Side-chain swaps in a minibinder against UPF0122 protein GL298_00885

A leucine at the end of a helix marked this site on the Mollicutes UPF0122 protein GL298_00885, offering a greasy side chain to both contacting helices of a 79-residue minibinder. A phenylalanine and other leucines extended the patch, with threonines, a glutamine and charged residues around it. Every structure and binding outcome described here was predicted by computer, and none was measured.

Target sequence: MKDLEKSNELILLYELYRELLTTKQKEYFELYFFDDYSLSEIAGLKNVSRNAVYDSLIKITNALHKFENNLQLEYKQHQRDILYQEFENIKECAGLIKKLKKIDSD

Starting binder: GLTAESLVGLTASELAEALRAAGALSDDPEERLFVNIFADVQEEWYSGEDPIEEEDAEDVVETYLRIVEFLRRRRAARQ

Backbone model:
């Protein structure tokens, strides 16, 4: 019978990104990860199958990782844009910066 | 306008477009990116192209608005 690993990584991602989840998704996560309800107990509370609860929790963990992957990408692009703005008007760097901006937009 | 009844039967992506057309979501590229990511997450939750259940529609709308607020807070904190 499948269970999810309760990693510290997932808890940290949840604390960072819980505002990006619906109330329903937050409740599933907290019942399992914080309140230590079993999948079967949650299934009973939600009137769904145990497999449906498992699948729902997997989708939540995937969402948390997707948010982190995209926010890190967004953050890194912002840091690159700061450097581009700093150096794009320096004659020796302008050609390089233009090429880097093109790579980022492609 | 935009009512709970007008949101019934929409997918998450259709709901985001309706909110944007109503002026509740902006065309800012960063905001569009994360709204689209959330829409994809919700469509996976509802098994693809299934519409949002009526009981969940308000929760999804509120989440879109929280995403925009979350991004705006992060931008302010970086300054």
């Amino acid at each position: 019978m499948k269970d999810l690993e309760k990693s510290n990584e997932l808890i940290l991602l949840y604390e960072l990104y819980r505002e990006l989840l619906t109330t329903k998704q937050k409740e599933y996560f907290e019942l399992y990860f914080f309140d230590d309800y079993s999948l079967s107990e949650i299934a009973g509370l939600k009137n769904v199958s145990r497999n449906a609860v498992y699948d729902s929790l997997i989708k939540i963990t995937n969402a948390l990782h997707k948010f982190e992957n995209n926010l890190q990408l967004e953050y890194k692009q912002h840091q690159r844009d700061i450097l581009y703005q700093e150096f794009e008007n320096i004659k020796e760097c302008a050609g390089l910066i233009k090429k880097l901006k093109k790579i980022d937009s492609d | 306008g935009l009512t709970a009844e007008s949101l019934v039967g929409l997918t998450a992506s259709e709901l985001a477009e309706a909110l944007r057309a109503a002026g509740a979501l902006s065309d800012d590229p960063e905001e569009r990116l994360f709204v689209n990511i959330f829409a994809d997450v919700q469509e996976e939750w509802y098994s693809g192209e299934d519409p949002i259940e009526e009981e969940d529609a308000e929760d999804v709308v509120e989440t879109y608005l929280r995403i925009v607020e979350f991004l705006r807070r992060r931008r302010a904190a970086r300054q």

The binder's second helix ran across target Leu20, Gln25 and the stretch from Ser56 to Leu71, while its third helix covered target Glu19 to Lys24. Each round made one swap in the parent sequence, meaning the best design up to that point.

Round 1. Phe38Tyr added a hydroxyl to a ring on the binder's second helix that rested on target Leu20 and Thr22. Computed binding placed it above the parent sequence, and it was carried forward. The tyrosine only grazed those residues and target Phe67, while binder Phe34 reached Leu20, binder Thr63 reached Thr22, and binder Arg66 and Arg73 lost polar contacts. Better packing nearby may have outweighed those losses.

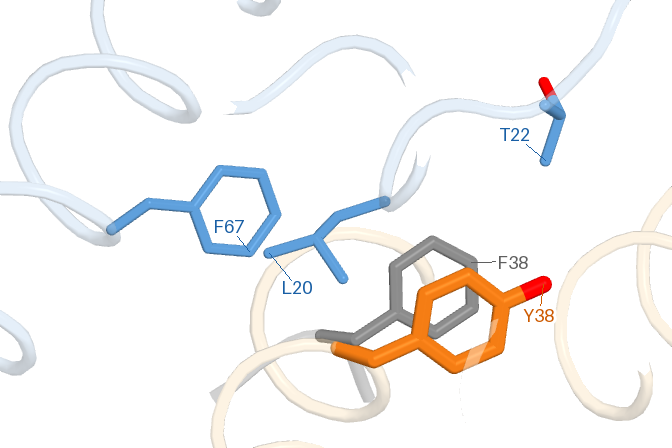
Phe38Tyr, with the old side chain in gray, the new one in orange, and target Leu20, Thr22 and Phe67 in blue. Here and below, any dashes link polar atoms that lie close in one sampled model; the description keeps to bonds found in a majority of the models.

Round 2. Phe34Ile replaced a second-helix ring that lay against target Leu20 and Leu71. With this swap, the binder was predicted to hold more tightly, and Phe34Ile/Phe38Tyr became the parent sequence. Isoleucine kept only the Leu71 contact, and binder Arg66 regained hydrogen bonds to the backbone of target Glu19 and Leu21. The smaller side chain perhaps let the helices settle more comfortably.

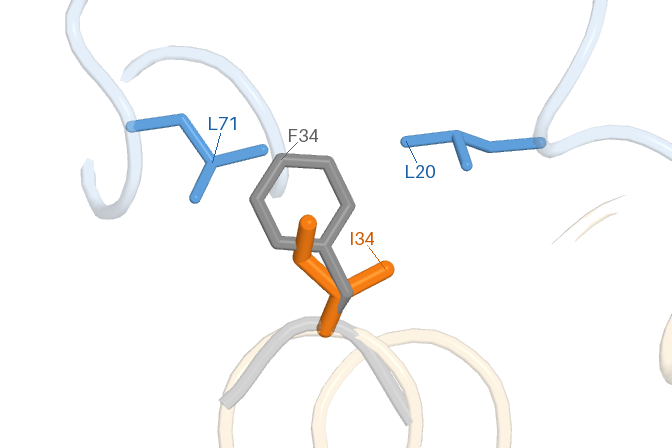
Phe34Ile beside target Leu20 and Leu71.

Round 3. Glu54Leu removed a third-helix charge that had no lasting contact with the target. This form of the binder gripped far less tightly in the prediction and was dropped. Leucine found no steady partner either, but the binder shifted, losing hydrogen bonds from its Gln42 to target Gln25 and from its Asp59 to the backbone of target Lys24. The effect was presumably indirect.

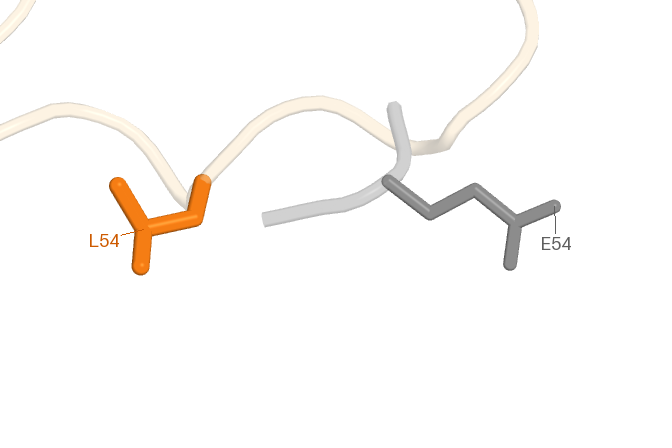
Glu54Leu, with the old binder laid onto the new pose and no target residue near enough to draw.

Round 4. Ile67Lys put a charge where the third helix leaned on target Leu20. Modelling placed it level with the parent sequence, which was retained. Lysine only brushed Leu20, but binder Thr63 now met target Leu20 and Leu21, and binder Phe70 met target Tyr17. These neighbours may have made up the difference.

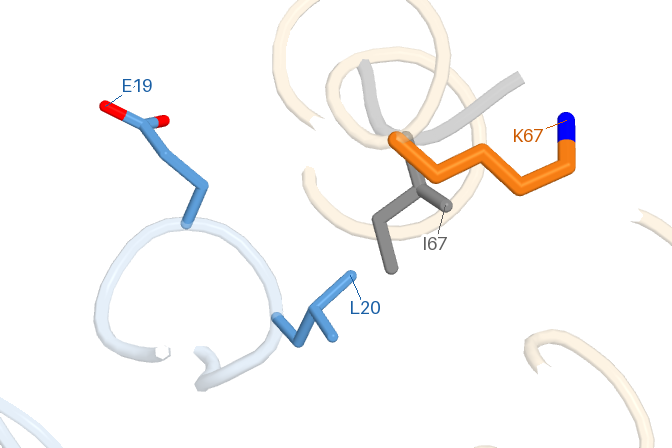
Ile67Lys near target Glu19 and Leu20.

Round 5. Ile67Thr tried a smaller, polar side chain at the same contact with target Leu20. Once it was made, the expected grip was about that of the parent sequence, so isoleucine stayed. Threonine still sat against Leu20, plausibly because it shares isoleucine's branched base. Binder Arg66 lost its salt bridge to target Glu19, while binder Thr63 and Phe70 added packing.

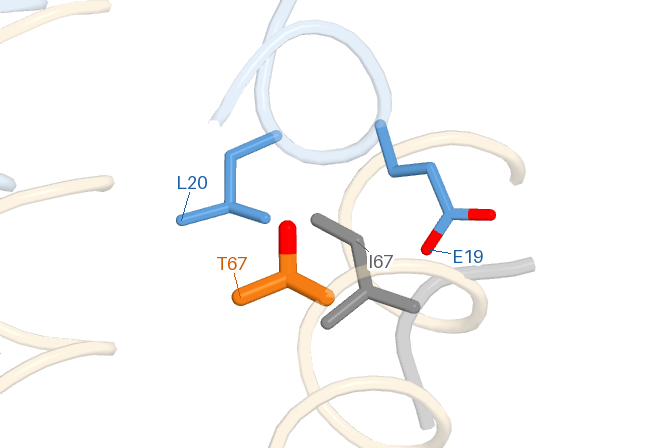
Ile67Thr alongside target Glu19 and Leu20.

Round 6. Val60Asn changed a third-helix valine that just skimmed target Thr22. The Val60Asn form was predicted to bind far more weakly and was set aside. Asparagine skimmed Thr22 too, and the salt bridge to target Glu19 passed from binder Arg66 to Arg73. The contacts explained little, although an amide could have disturbed the binder's own hydrophobic packing.

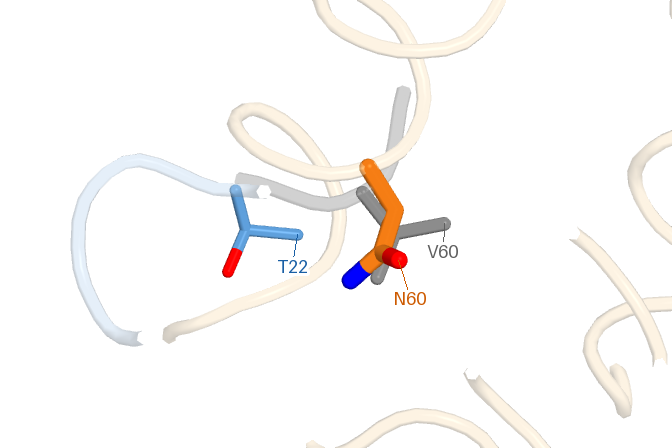
Val60Asn next to target Thr22.

Round 7. Leu33Tyr enlarged a second-helix residue in light contact with target Asn70 and Leu71. The calculation put it far below the parent sequence, so leucine remained. Tyrosine hydrogen-bonded to Asn70, but binder Asp59 lost its bond to the backbone of target Lys24, and binder Thr63 left target Thr22. Accommodating the ring seemingly cost more than the new bond returned.

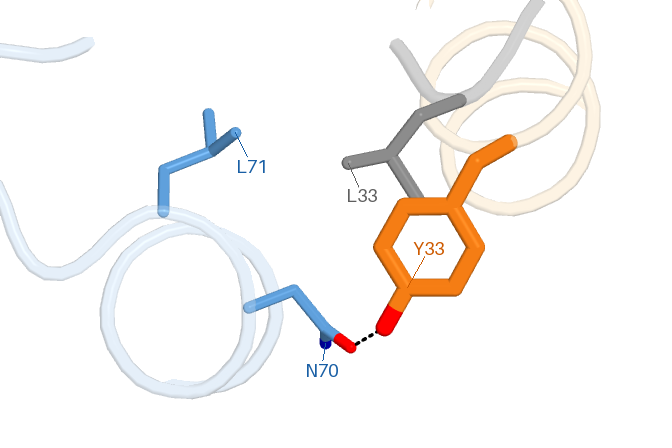
Leu33Tyr with target Asn70 and Leu71.

Round 8. Arg66Trp removed a third-helix arginine that formed a salt bridge with target Glu19, bonded to the backbone of Glu19 and Leu21, and sat near the like charge of target Lys26. After the swap, the modelled hold was about the same, and the parent sequence stood. Tryptophan lay against Glu19 and hydrogen-bonded to it. That, together with relief from repulsion, may have balanced the lost bonds.

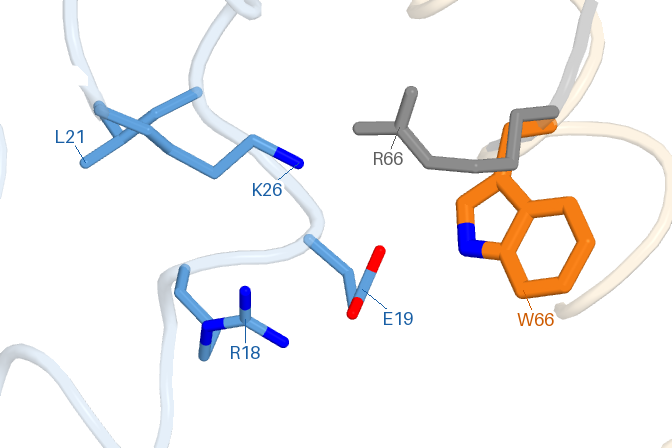
Arg66Trp among target Arg18, Glu19, Leu21 and Lys26.

Round 9. Tyr38Ile took away the binder ring that grazed target Leu20, Thr22 and Phe67. The isoleucine form had a far looser predicted grip and was not kept. It did pack against Leu20, and binder Arg73 replaced Arg66 as the salt-bridge partner of target Glu19. The position may have needed a ring's shape or reach more than hydrophobicity alone.

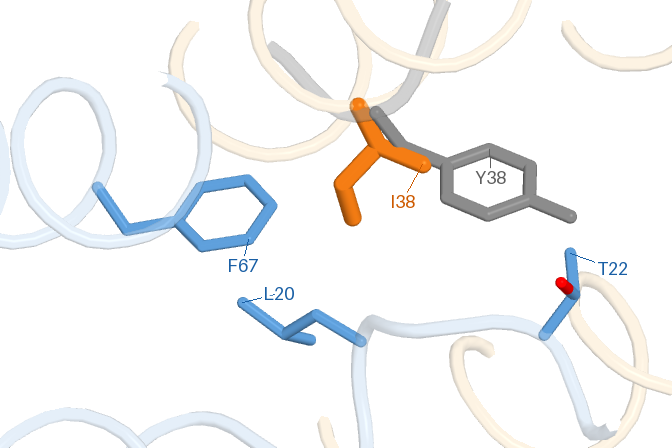
Tyr38Ile beside target Leu20, Thr22 and Phe67.

Round 10. Asp56Glu lengthened the third-helix acid that paired with target Lys24. Predicted binding fell far below that of the parent sequence, so aspartate stayed. The salt bridge survived, though the one between binder Arg66 and target Glu19 did not. That same loss had been tolerated with Ile67Thr, so the contacts offered no clear explanation.

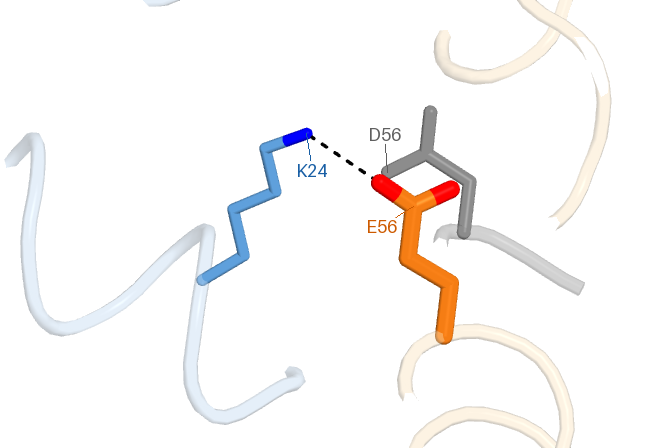
Asp56Glu with target Lys24.

Round 11. Ile34Trp put a large ring system where the binder's isoleucine met target Leu71. With tryptophan in place, the binder was expected to hold far more loosely, and the swap was discarded. The Leu71 contact persisted and binder Glu53 and Glu55 gained salt bridges to target Lys24, but binder Asp59 lost that lysine's backbone and binder Thr63 lost target Thr22. Taken with Phe34Ile, this suggested limited room for bulk.

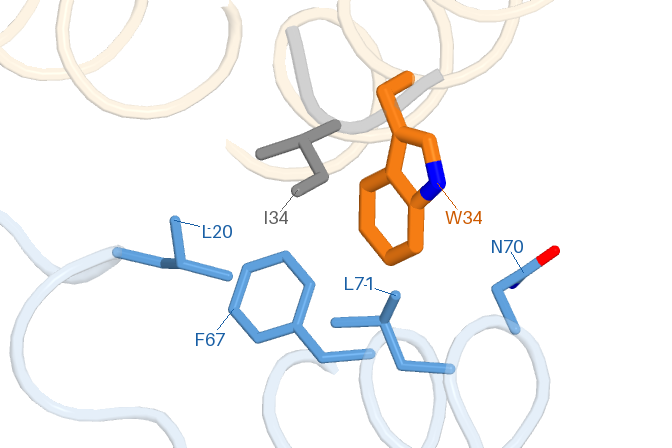
Ile34Trp amid target Leu20, Phe67, Asn70 and Leu71.

Round 12. Trp45Val shrank a second-helix residue that spanned target Gln25, Tyr28, Ser56, Lys59 and Ile60. The valine form bound less tightly in the model, and tryptophan was retained. Valine reached only Lys59, while binder Glu44 left that lysine for a salt bridge with target Lys66. The loss of the broad indole surface was the likely cause.

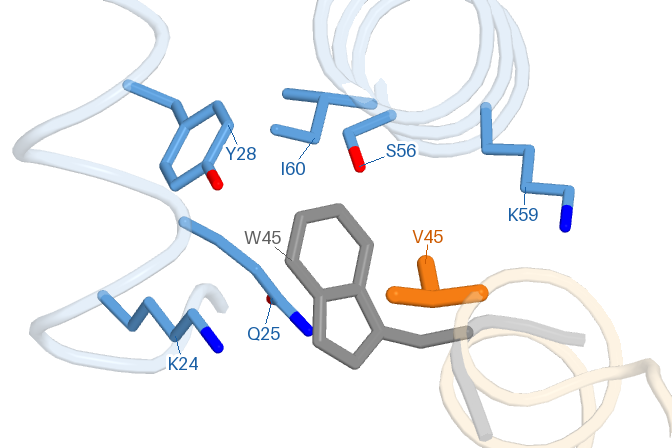
Trp45Val with target Lys24, Gln25, Tyr28, Ser56, Lys59 and Ile60.

Round 13. Val35Thr exchanged a methyl for a hydroxyl at a second-helix position with no persistent target contact. The prediction ranked it far beneath the parent sequence, which carried on. Threonine also stayed clear of the target, yet the binder moved, with its Val41 leaving target Phe67 and its Trp45 leaving target Lys59. The valine may have supported the binder's own fold.

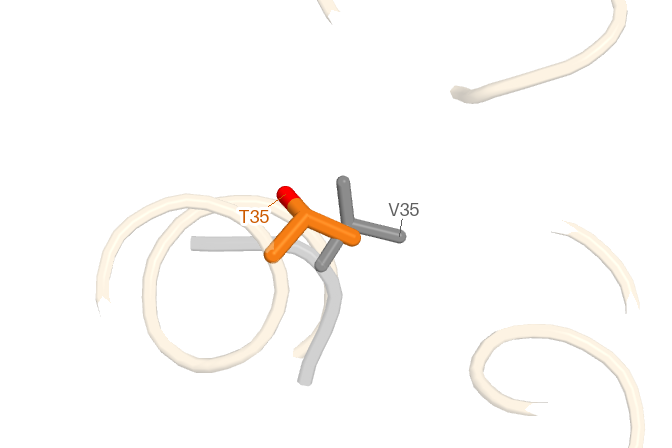
Val35Thr, with no target residue close enough to show.

Round 14. Tyr38Trp enlarged the binder ring lying lightly on target Leu20, Thr22 and Phe67. Once it was made, computed binding roughly matched the parent sequence, so tyrosine stayed. Tryptophan rested on Leu20 and hydrogen-bonded to its backbone. This fitted a preference for aromatic side chains here, perhaps especially those with a polar group.

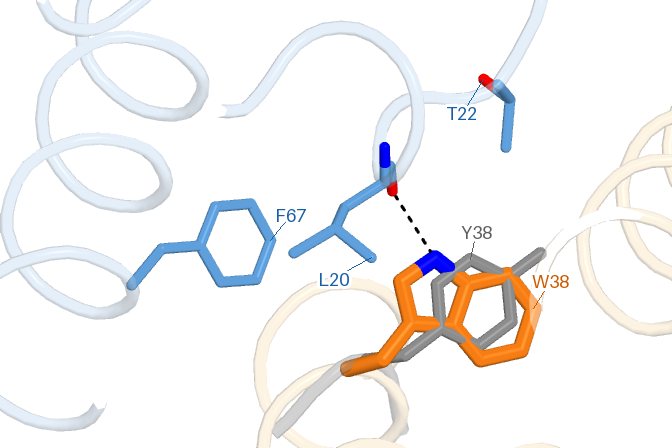
Tyr38Trp near target Leu20, Thr22 and Phe67.

Round 15. Ile67Phe brought a ring to the third-helix position resting on target Leu20. This form was predicted to grip about as tightly and was not adopted. The new ring kept that contact, and binder Tyr38 also settled onto Leu20. Given the lysine and threonine results, the position appeared undemanding about size and polarity.

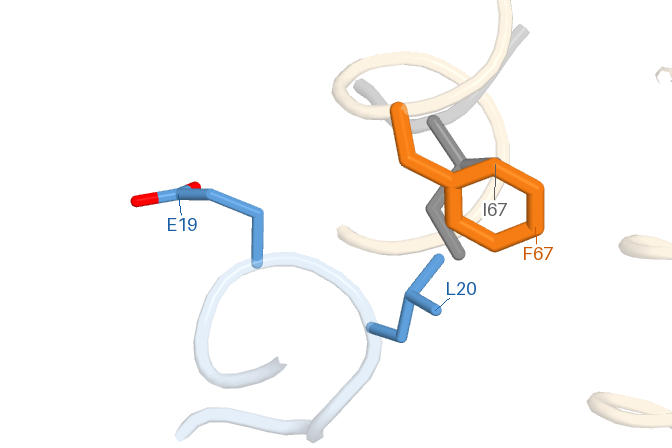
Ile67Phe beside target Glu19 and Leu20.

Round 16. Gln42Arg replaced a second-helix amide that hydrogen-bonded to target Gln25. Modelled binding came out far below the parent sequence, and glutamine was kept. Arginine lost the bond and made only glancing contact with target Thr22 and Gln25. Its longer, charged side chain, which cannot accept a hydrogen bond as an amide can, probably suited this spot poorly.

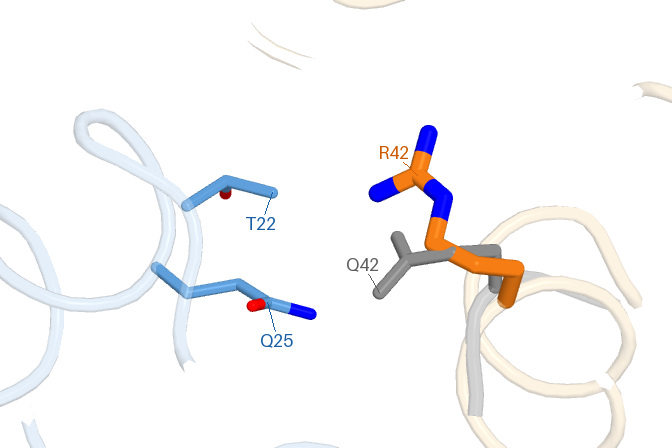
Gln42Arg with target Thr22 and Gln25.

Round 17. Asp40Glu extended a second-helix acid that scarcely reached target Lys66. After this swap, the binder was expected to hold about as firmly, and the parent sequence was left unchanged. Glutamate lay along Lys66 and formed a salt bridge with it. The cost of ordering and desolvating flexible charged side chains may have cancelled the gain.

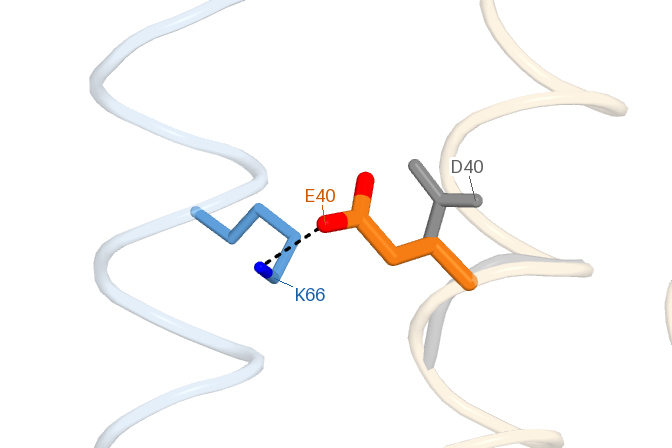
Asp40Glu next to target Lys66.

The best design overall was Phe34Ile/Phe38Tyr, whose predicted binding ranked far above that of the starting binder and whose interface was modelled with confidence.

Final binder: GLTAESLVGLTASELAEALRAAGALSDDPEERLIVNIYADVQEEWYSGEDPIEEEDAEDVVETYLRIVEFLRRRRAARQ

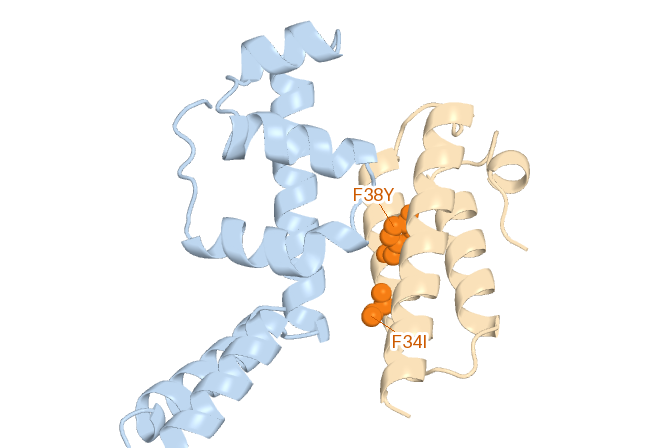
The final complex, with the target in pale blue, the binder in pale orange, and the side chains changed from the start as orange spheres.

On the binder's second helix, the predictions favored a compact hydrophobic residue at 34 against target Leu71, and tyrosine or tryptophan at 38 near target Leu20. They also favored glutamine at 42 to bond with target Gln25, and a broad tryptophan at 45 reaching from target Gln25 to Ile60. Binder Ile37 and Val41 covered target Phe67, although neither was varied.

On the third helix, the predictions favored the short acid Asp56 opposite target Lys24. Binder Asp59, also never varied, bonded to target Thr23 and the Lys24 backbone, and several poorly ranked variants lost the latter bond. Binder position 66 accepted arginine or tryptophan, and 67 accepted every replacement tried.

The swaps to avoid, by these predictions, were large rings at binder positions 33 and 34, isoleucine at 38, arginine at 42, valine at 45 and glutamate at 56. Binder Val35, Glu54 and Val60 were also preferred to their replacements despite having little or no target contact. An added hydrogen bond or salt bridge was no guarantee of tighter predicted binding, and keeping both helices well seated appeared to matter more.